Editing a nanobody against a TetR family regulator

The target was a TetR family transcriptional regulator from Streptomycetaceae.

Target sequence: MQDRAGTTRAQILAAAAQLFDERGYAGTSISDITERSGHTSGAIYFHFTGKENLARAVVQAHFAAWPPLVAGCAGRFAAPLEELVGLSFAVARAFRDDALVRGGARLWAERLPAVDPFPTPFVGWIETVEALLIQARGHGDLSPSVDPPKAARAIIMAFFGLHSVSEAFDGRAHIEEDLTGLWRLLLPTLQVRPAAEAALSRVRIVLGTEAETETETEAQAQAGTDTDTETDAEREPGAESKQSWPQARSTRMQPSR

Starting nanobody, numbered sequentially along the chain: AVQLQASGGGFVQPGGSLRLSCAASGFSSLLILDGWFRQAPGKEREFVSSINPVLGSTNYADSVKGRFTISRDNSKNTVYLQMNSLRAEDTATYYCAKGFAFPWFDYFAYWGQGTQVTVSS

Here is the predicted structure of the unmutated complex.
């Protein structure tokens, strides 16, 4: 019973995420979701109470995808620039392969009441990249001609442009090839001693291993297992069960204070 | 894997001071936030303070502003919480954590085992 109810809920959530990604919140009806999911409107209301709660669940699934994605990169690269490159590929794969990631991003970008009050996304992204570039300088890897705040903004603008164009062309089917090309242009200007192919090769080796590990971890998490939180004292999306809801961004950091 | 070791807890009288330390091993450039949380018996874990030592920004819960100071020694990979003017309500297990600054929220992924702070006459 629980397995079937969980399977039904997951199918409804995935169908809704696909439709929200394709058509937006206002452009998606419960009827559309019944047709896409193969489940009745009664099942949808039973699991989610309504369209707004379903949209909230899609956004929550989007946010829940980030901790394991970043954890899969953390500590696996010796150089901060390689962590940045690796993270960019992990993000690209998540957006290409996961309708919950795309649908949640679409809903969040539409600023629905269910997902407000999250701030504009670019500031947090730019701060993350800037911090990685500053750490790369401390590591001895960043060209002295690079200005971390300006480079971080440029990198984020380039990433959003790449994602937008790749989505429009073929649903991000070739985004890793496009991203590789982007890094071949950017890495030589960032690195104190240009070695873009070596960096990309190391990232591919680790992410190939990470992709296999991520697949095994996802399978284990679906089975309710050890690398995740699930049933026992710790499985789950579990990290958030040990902390309060993450701190609202608006009070989170005092830049420059 | 990232490992966090919190220390420095103890018994102190109201108005006193303690300095907590959290040493980390297994580090990643993506884990740009250091944080302190606390949990009193029977209560939910609550945020105390965070620092982004790379960008220099700090954040404090209202209940501790002006009394607590978070800092970091990058050479020792250690974060500190200086707690002054301690009160009975500061009694809790204090946990250090490392996390990420996502575009929408801060997320603390790795946690220490905690150190007990007891403020009592």
């Amino acid at each position: 019973m629980q397995d079937r109810a969980g399977t039904t809920r997951a199918q409804i959530l995935a169908a809704a995420a696909q439709l929200f990604d394709e058509r937006g919140y206002a452009g998606t009806s419960i009827s559309d979701i019944t047709e896409r999911s193969g489940h009745t409107s009664g099942a949808i209301y039973f699991h989610f109470t309504g369209k707004e709660n379903l949209a909230r669940a899609v956004v929550q699934a989007h946010f829940a995808a980030w901790p394991p994605l970043v954890a899969g990169c953390a500590g696996r690269f010796a150089a901060p620039l390689e962590e940045l490159v690796g993270l960019s590929f992990a993000v690209a794969r998540a957006f290409r392969d996961d309708a919950l990631v795309r649908g949640g991003a679409r809903l969040w970008a539409e600023r629905l009441p269910a997902v407000d009050p999250f701030p504009t996304p670019f500031v947090g992204w730019i701060e993350t990249v800037e911090a990685l570039l500053i750490q790369a300088r401390g590591h001895g890897d960043l060209s002295p001609s690079v200005d971390p705040p300006k480079a971080a903004r440029a990198i984020i603008m380039a990433f959003f442009g790449l994602h937008s164009v790749s989505e429009a062309f073929d649903g991000r089917a070739h985004i890793e090839e496009d991203l590789t090309g982007l890094w071949r242009l950017l890495l030589p200007t960032l690195q104190v001693r240009p070695a873009a192919e070596a960096a990309l090769s190391r990232v591919r080796i680790v992410l190939g291993t990470e992709a296999e590990t991520e697949t095994e971890t996802e399978a284990q998490a679906q089975a309710g297992t050890d690398t995740d939180t699930e049933t026992d004292a710790e499985r789950e999306p579990g990290a958030e069960s040990k902390q309060s809801w993450p701190q609202a961004r608006s009070t989170r950091m005092q830049p420059s204070r | 894997a990232v490992q966090l070791q919190a220390s420095g807890g103890g018994f102190v009288q109201p108005g006193g001071s303690l300095r907590l330390s959290c040493a980390a091993s297994g580090f990643s450039s993506l884990l740009i936030l250091d944080g302190w949380f606390r949990q009193a018996p029977g209560k939910e874990r609550e945020f105390v303070s965070s620092i982004n030592p790379v960008l220099g920004s700090t954040n404090y819960a209202d209940s501790v502003k002006g009394r607590f100071t978070i800092s970091r020694d990058n050479s020792k990979n250690t974060v500190y919480l200086q707690m002054n003017s301690l009160r009975a309500e500061d009694t809790a297990t204090y946990y250090c954590a490392k996390g990420f600054a996502f575009p929408w929220f801060d997320y603390f992924a790795y946690w220490g085992q905690g150190t007990q702070v007891t403020v009592s006459s």

The structures and binding effects described here, however plausible, were computed and not measured.

The first mutant changed the binder's proline 103 to glycine in CDR3, where the proline had only grazed the target's Pro119, Gly124 and Trp125. It was a better predicted binder, and the edit was kept. Glycine stayed near Gly124 and Trp125, while a shifted pose brought the binder's Phe100 onto the target's Pro67 and its Phe102 onto Trp125. Removing proline's backbone constraint probably let these neighboring rings settle.

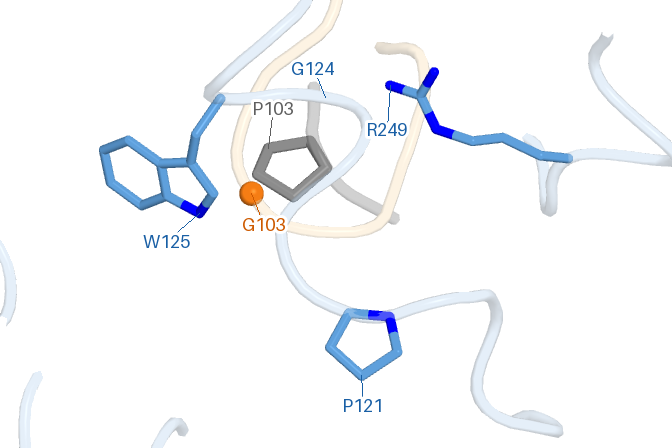
Binder proline 103 (gray) to glycine (orange) is shown with the target's Pro121, Gly124 and Trp125 (blue). Here and below, any dashes link polar atoms that lie close in one sampled model; some don't hold up in repeat predictions, and the text doesn't count them.

Next, binder phenylalanine 105, which rested against the target's Phe63, became glycine. Predicted binding was about unchanged, and the edit was set aside. Glycine made no steady contact, but the binder moved and its Leu55 reached the target's Ala131, perhaps offsetting the loss.

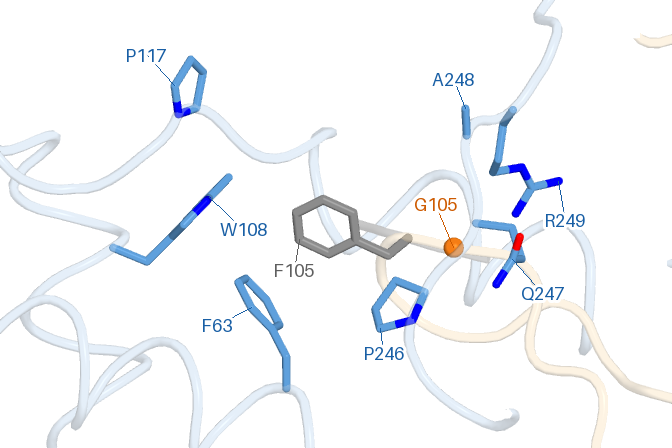
Binder phenylalanine 105 to glycine is shown with the target's Phe63, Trp108 and Pro117.

One mutant combined serine 28 to tyrosine, serine 57 to glutamate, alanine 101 to tyrosine and tyrosine 107 to methionine. On the target, Ser28 had touched Ala74 and hydrogen-bonded to Glu83, Ser57 had grazed Met253, the backbone of Ala101 had bonded to Thr128, and Tyr107 had lain against Pro246. By the model, this mutant was far less likely to bind, and it was dropped. It could not be placed reliably, and no single edit could be blamed.

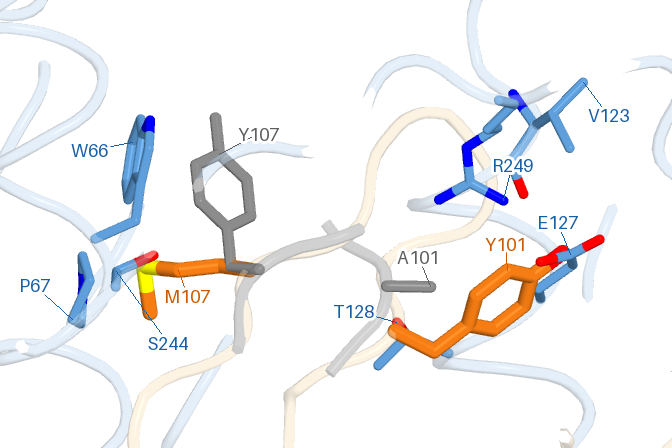
Binder tyrosine 107 to methionine and alanine 101 to tyrosine are overlaid on the earlier pose, with the target's Pro67, Glu127 and Thr128.

Binder glycine 103, in light contact with the target's Gly124 and Trp125, was then changed to tryptophan. This was predicted neither to strengthen nor to weaken binding appreciably, so glycine stayed. Tryptophan packed against the target's Phe63, Trp108, Val123, Gly124 and Trp125, and its backbone hydrogen-bonded to Arg249. However, the binder's Trp104 lost its contact with Trp108, and its Phe105 left Phe63. The new ring seemed to trade its neighbors' contacts for its own.

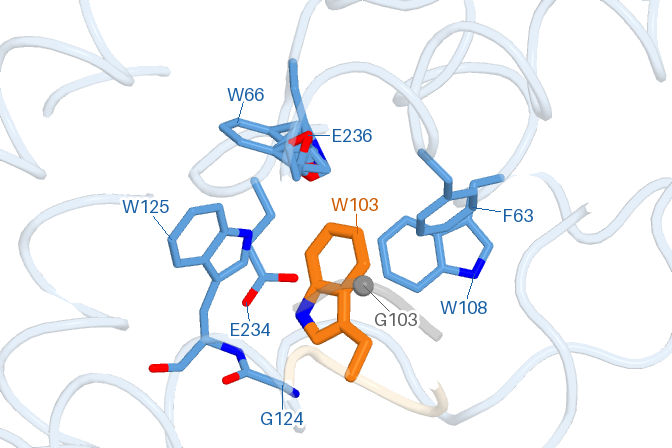
Binder glycine 103 to tryptophan is shown with the target's Phe63, Trp108 and Trp125, the old binder overlaid on the new pose.

Another mutant joined serine 28 to lysine, serine 29 to leucine, asparagine 52 to histidine and glycine 103 to valine. Ser28 had contacted the target's Ala74 and Glu83, while Ser29 had touched Pro80 and made backbone hydrogen bonds to Glu83 and Gln135. The binder's Asn52 had no steady partner, and its Gly103 only brushed the target's Gly124 and Trp125. The result was a far poorer predicted binder and was discarded. No dependable pose emerged. Larger side chains may have disturbed the CDR1 hydrogen bonds, though no edit was isolated.

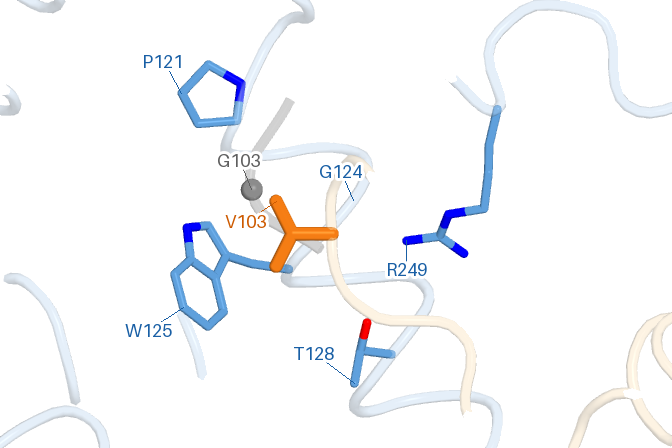
Binder glycine 103 to valine is shown with the target's Gly124, Trp125 and Thr128.

Binder tryptophan 104, which lay against the target's Trp108, Pro119 and Pro121, was changed to glycine. The edit was predicted to stabilize the complex and joined Gly103 in the best design so far. The new glycine merely skimmed the target's Pro119 and Gly124, but in the shifted pose binder Phe105 met target Phe118 and Pro119, and binder Leu55 met target Ala131. Despite its own contacts, the bulky tryptophan may have kept other residues from fitting.

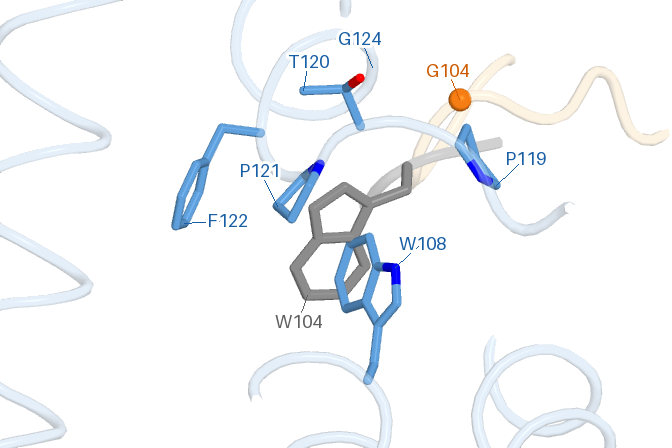
Binder tryptophan 104 to glycine is shown with the target's Trp108, Pro119 and Pro121.

Then came serine 29 to glycine, leucine 55 to tyrosine, phenylalanine 100 to asparagine and glycine 103 to arginine. The old residues' target partners were Pro80 and Gln135 for Ser29; Glu127, Glu130 and Ala131 for Leu55; Trp66, Pro67 and Val70 for Phe100; and, faintly, Phe63, Gly124 and Trp125 for Gly103. Together the edits were predicted to weaken binding greatly, and none was kept. The model found no convincing pose. Polar groups facing a largely nonpolar surface were one possible cause.

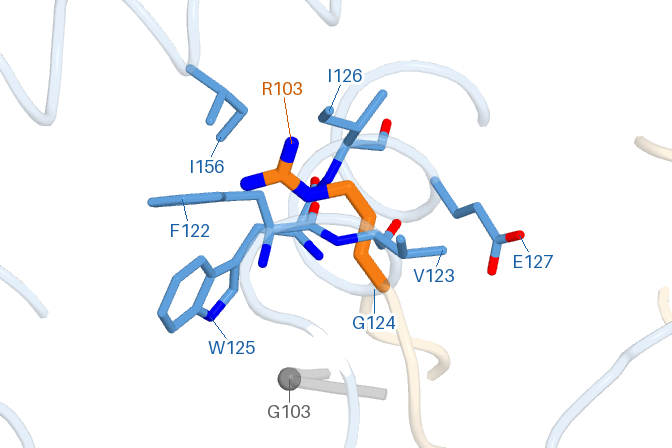
Binder glycine 103 to arginine is overlaid on the earlier pose, with the target's Gly124, Trp125 and Glu127.

Binder alanine 101, whose backbone hydrogen-bonded to the target's Thr128, became leucine. The mutant was about as likely to bind, by the model, and was not adopted. Leucine kept the bond and added packing against the target's Glu127. Contact with a flexible, charged side chain probably offered it little.

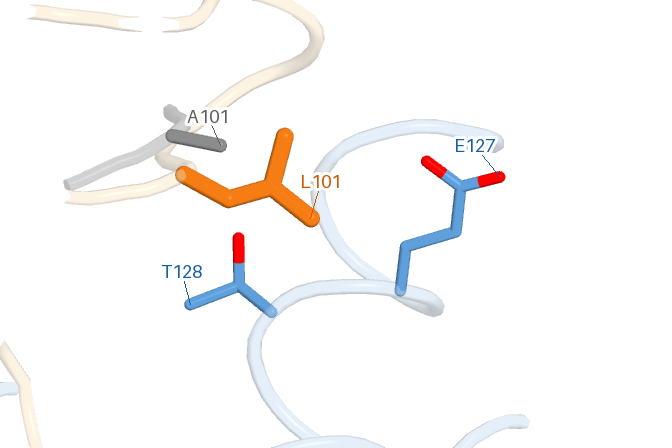
Binder alanine 101 to leucine is shown with the target's Glu127 and Thr128.

The edit of phenylalanine 108 to leucine replaced a binder residue that scarcely reached the target's Gln243 and Ser244. It was predicted to destabilize the complex severely, so phenylalanine stayed. The mutant had no reliable pose, and such faint contacts did not explain the loss. The ring may instead have supported the shape of CDR3.

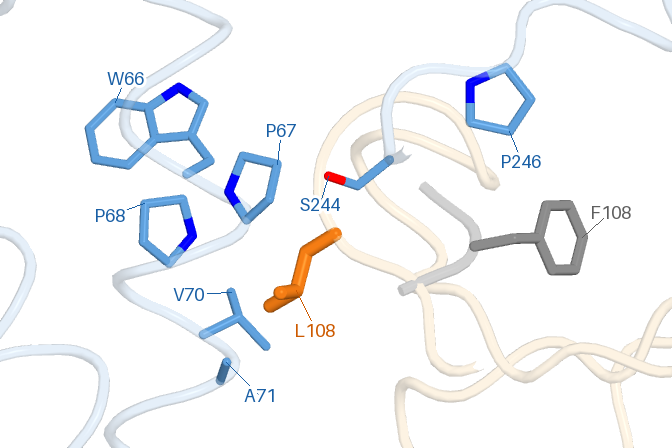
Binder phenylalanine 108 to leucine is overlaid on the earlier pose, with the target's Pro67, Val70 and Ser244.

Binder tyrosine 107, which rested on the target's Pro67 and hydrogen-bonded to the backbone of Phe63, was changed to arginine. This gave a much poorer predicted binder, which was rejected. Arginine still touched Pro67, but the hydrogen bond vanished, and the shifted binder lost the packing of Leu55 on target Ala131 and of Phe105 on target Phe118. A rigid ring with a hydroxyl apparently positioned the loop better than a flexible, charged chain.

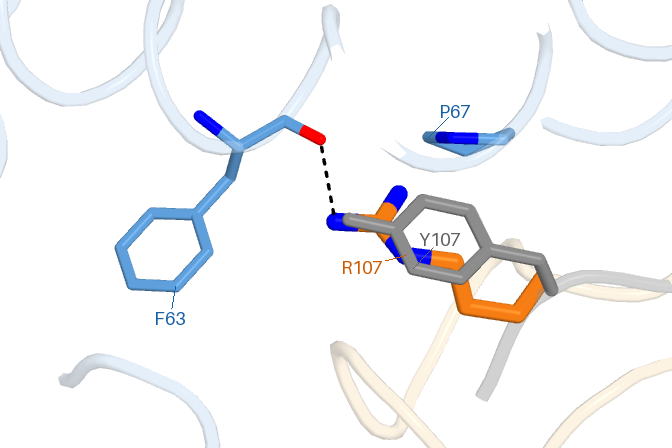
Binder tyrosine 107 to arginine is shown with the target's Phe63 and Pro67, the old binder overlaid on the new pose.

Binder phenylalanine 100, seated against the target's Trp66, Pro67 and Val70, became serine. The edit was predicted to weaken binding and was left out. Serine only grazed Val70, and as the pose moved, binder Tyr107 lost its bond to target Phe63. Serine was probably too small and polar to cover this hydrophobic helix face.

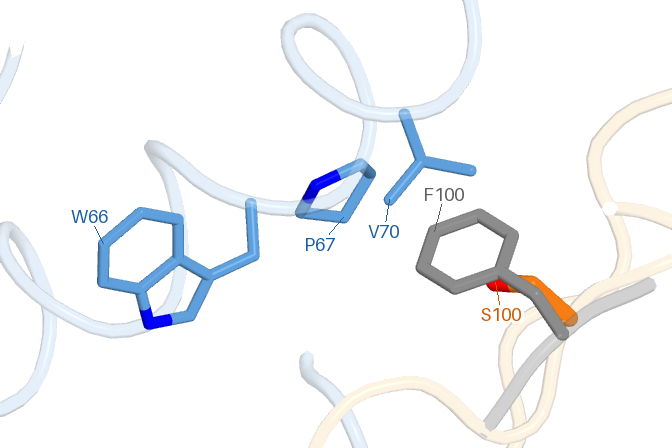
Binder phenylalanine 100 to serine is shown with the target's Trp66, Pro67 and Val70.

The next mutant combined proline 53 to threonine, alanine 101 to leucine, phenylalanine 102 to tyrosine and phenylalanine 105 to glycine. Pro53 had no steady contact, and Ala101 had its backbone bond to target Thr128. Phe102 had touched the target's Trp66, Val91 and Trp125, and Phe105 the target's Phe63, Phe118, Pro119 and Gln247. More likely to bind by the model, this mutant became the best design so far.

Thr53 still had no steady partner, and Leu101 kept the bond while adding target Glu127. Tyr102 packed against target Trp66, Pro67 and Trp125, and Gly105 brushed target Met253. In the new pose, binder Phe100 gained target Ala71, while binder Leu31 left target Ala74 and binder Leu55 left target Glu127 and Glu130. The edits at 101 and 105 had each been neutral alone in earlier designs, so the gain could have come from the other two or from the combination.

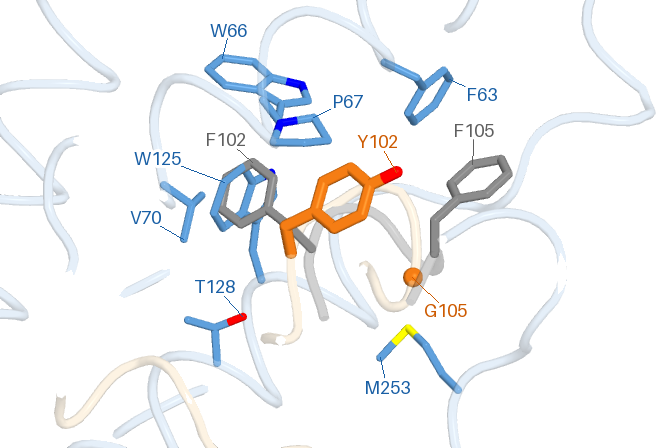
Binder phenylalanine 102 to tyrosine and phenylalanine 105 to glycine are shown with the target's Phe63, Trp66, Pro67 and Trp125.

Serine 29 to methionine, leucine 30 to phenylalanine, glycine 104 to methionine and aspartate 106 to asparagine were tried together. Ser29 had contacted the target's Pro80 and Gln135, and Leu30 had nestled among the target's Val70, Cys73, Ala74, Glu83 and Leu132. Gly104 had skimmed target Phe63 and Pro119, and Asp106 target Arg252. The set was predicted to destabilize the complex greatly and was dropped. With no trustworthy pose, crowding around the binder's position 30 remained only one possible explanation.

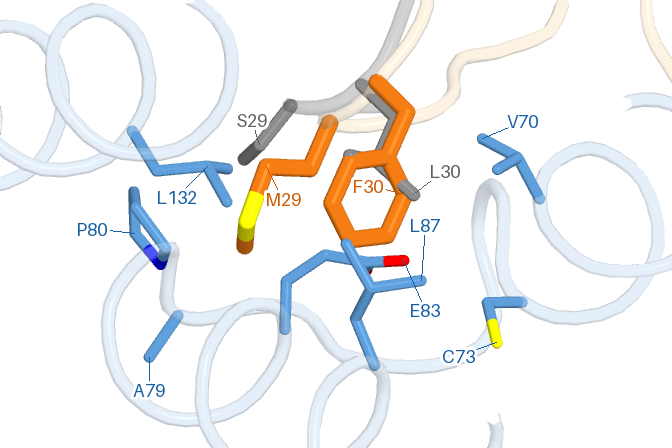
Binder leucine 30 to phenylalanine and serine 29 to methionine are overlaid on the earlier pose, with the target's Val70, Pro80, Glu83 and Leu132.

Binder tyrosine 102, lying against the target's Trp66, Pro67 and Trp125, was changed to arginine. By the model, binding became far less likely, and tyrosine was retained. The mutant could not be positioned with confidence, plausibly because burying a charge in this nonpolar site cost more than the tryptophans could repay.

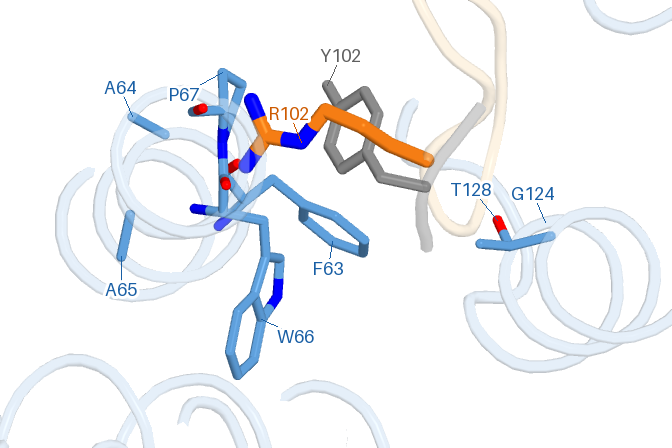
Binder tyrosine 102 to arginine is overlaid on the earlier pose, with the target's Trp66, Pro67 and Thr128.

In CDR2, valine 54, which touched the target's Ala131, Ile134 and Gln135, became tyrosine. The mutant was a comparable predicted binder, so valine stayed. Tyrosine kept those partners and hydrogen-bonded to Gln135, while a shift brought binder Ser29 against target Glu83 and binder Ile32 against target Thr128 and Ala131. The extra contacts brought no evident gain, for reasons the structure did not reveal.

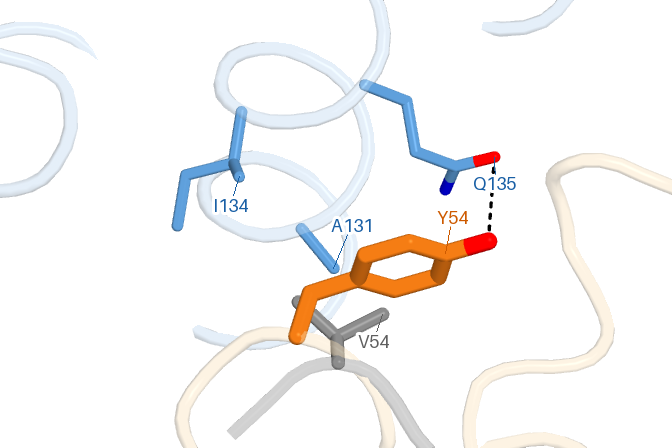
Binder valine 54 to tyrosine is shown with the target's Ala131, Ile134 and Gln135.

The best design overall carried Thr53, Leu101, Tyr102, Gly103, Gly104 and Gly105. It was a far better predicted binder than the start, with a confidently modelled interface.

Final sequence: AVQLQASGGGFVQPGGSLRLSCAASGFSSLLILDGWFRQAPGKEREFVSSINTVLGSTNYADSVKGRFTISRDNSKNTVYLQMNSLRAEDTATYYCAKGFLYGGGDYFAYWGQGTQVTVSS

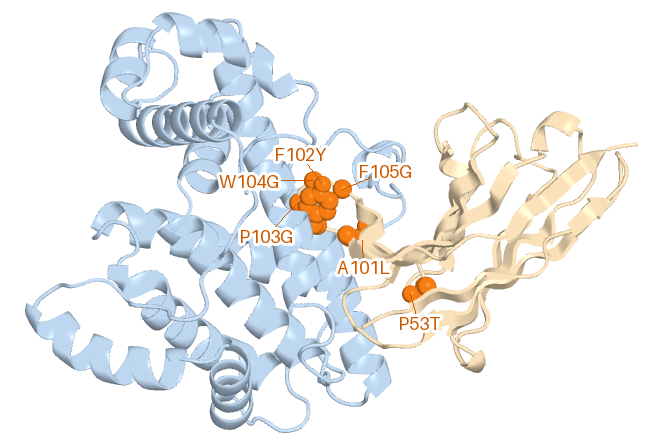
The final complex is shown with the target pale blue, the binder pale orange and the side chains that differ from the start as orange spheres.

The predictions favored aromatic binder residues against the target's hydrophobic helices: Phe100 on Pro67, Val70 and Ala71, Tyr102 on Trp66, Pro67 and Trp125, and Tyr107 on Pro67. They also favored keeping Phe108 and placing glycine at 104, while glycine or tryptophan served at 103 and glycine was tolerated at 105. Elsewhere, the favored design used small Ser28 and Ser29 for hydrogen bonds, aliphatic Leu30 and Val54 for packing, and the backbone of Leu101 to reach target Thr128. Its framework residues Phe37, Arg45 and Tyr95 met the target's tail but were never varied. The predictions argued against arginine at 102 or 107, serine at 100, leucine at 108 and, less certainly because those edits came in groups, bulkier side chains at 28 to 30.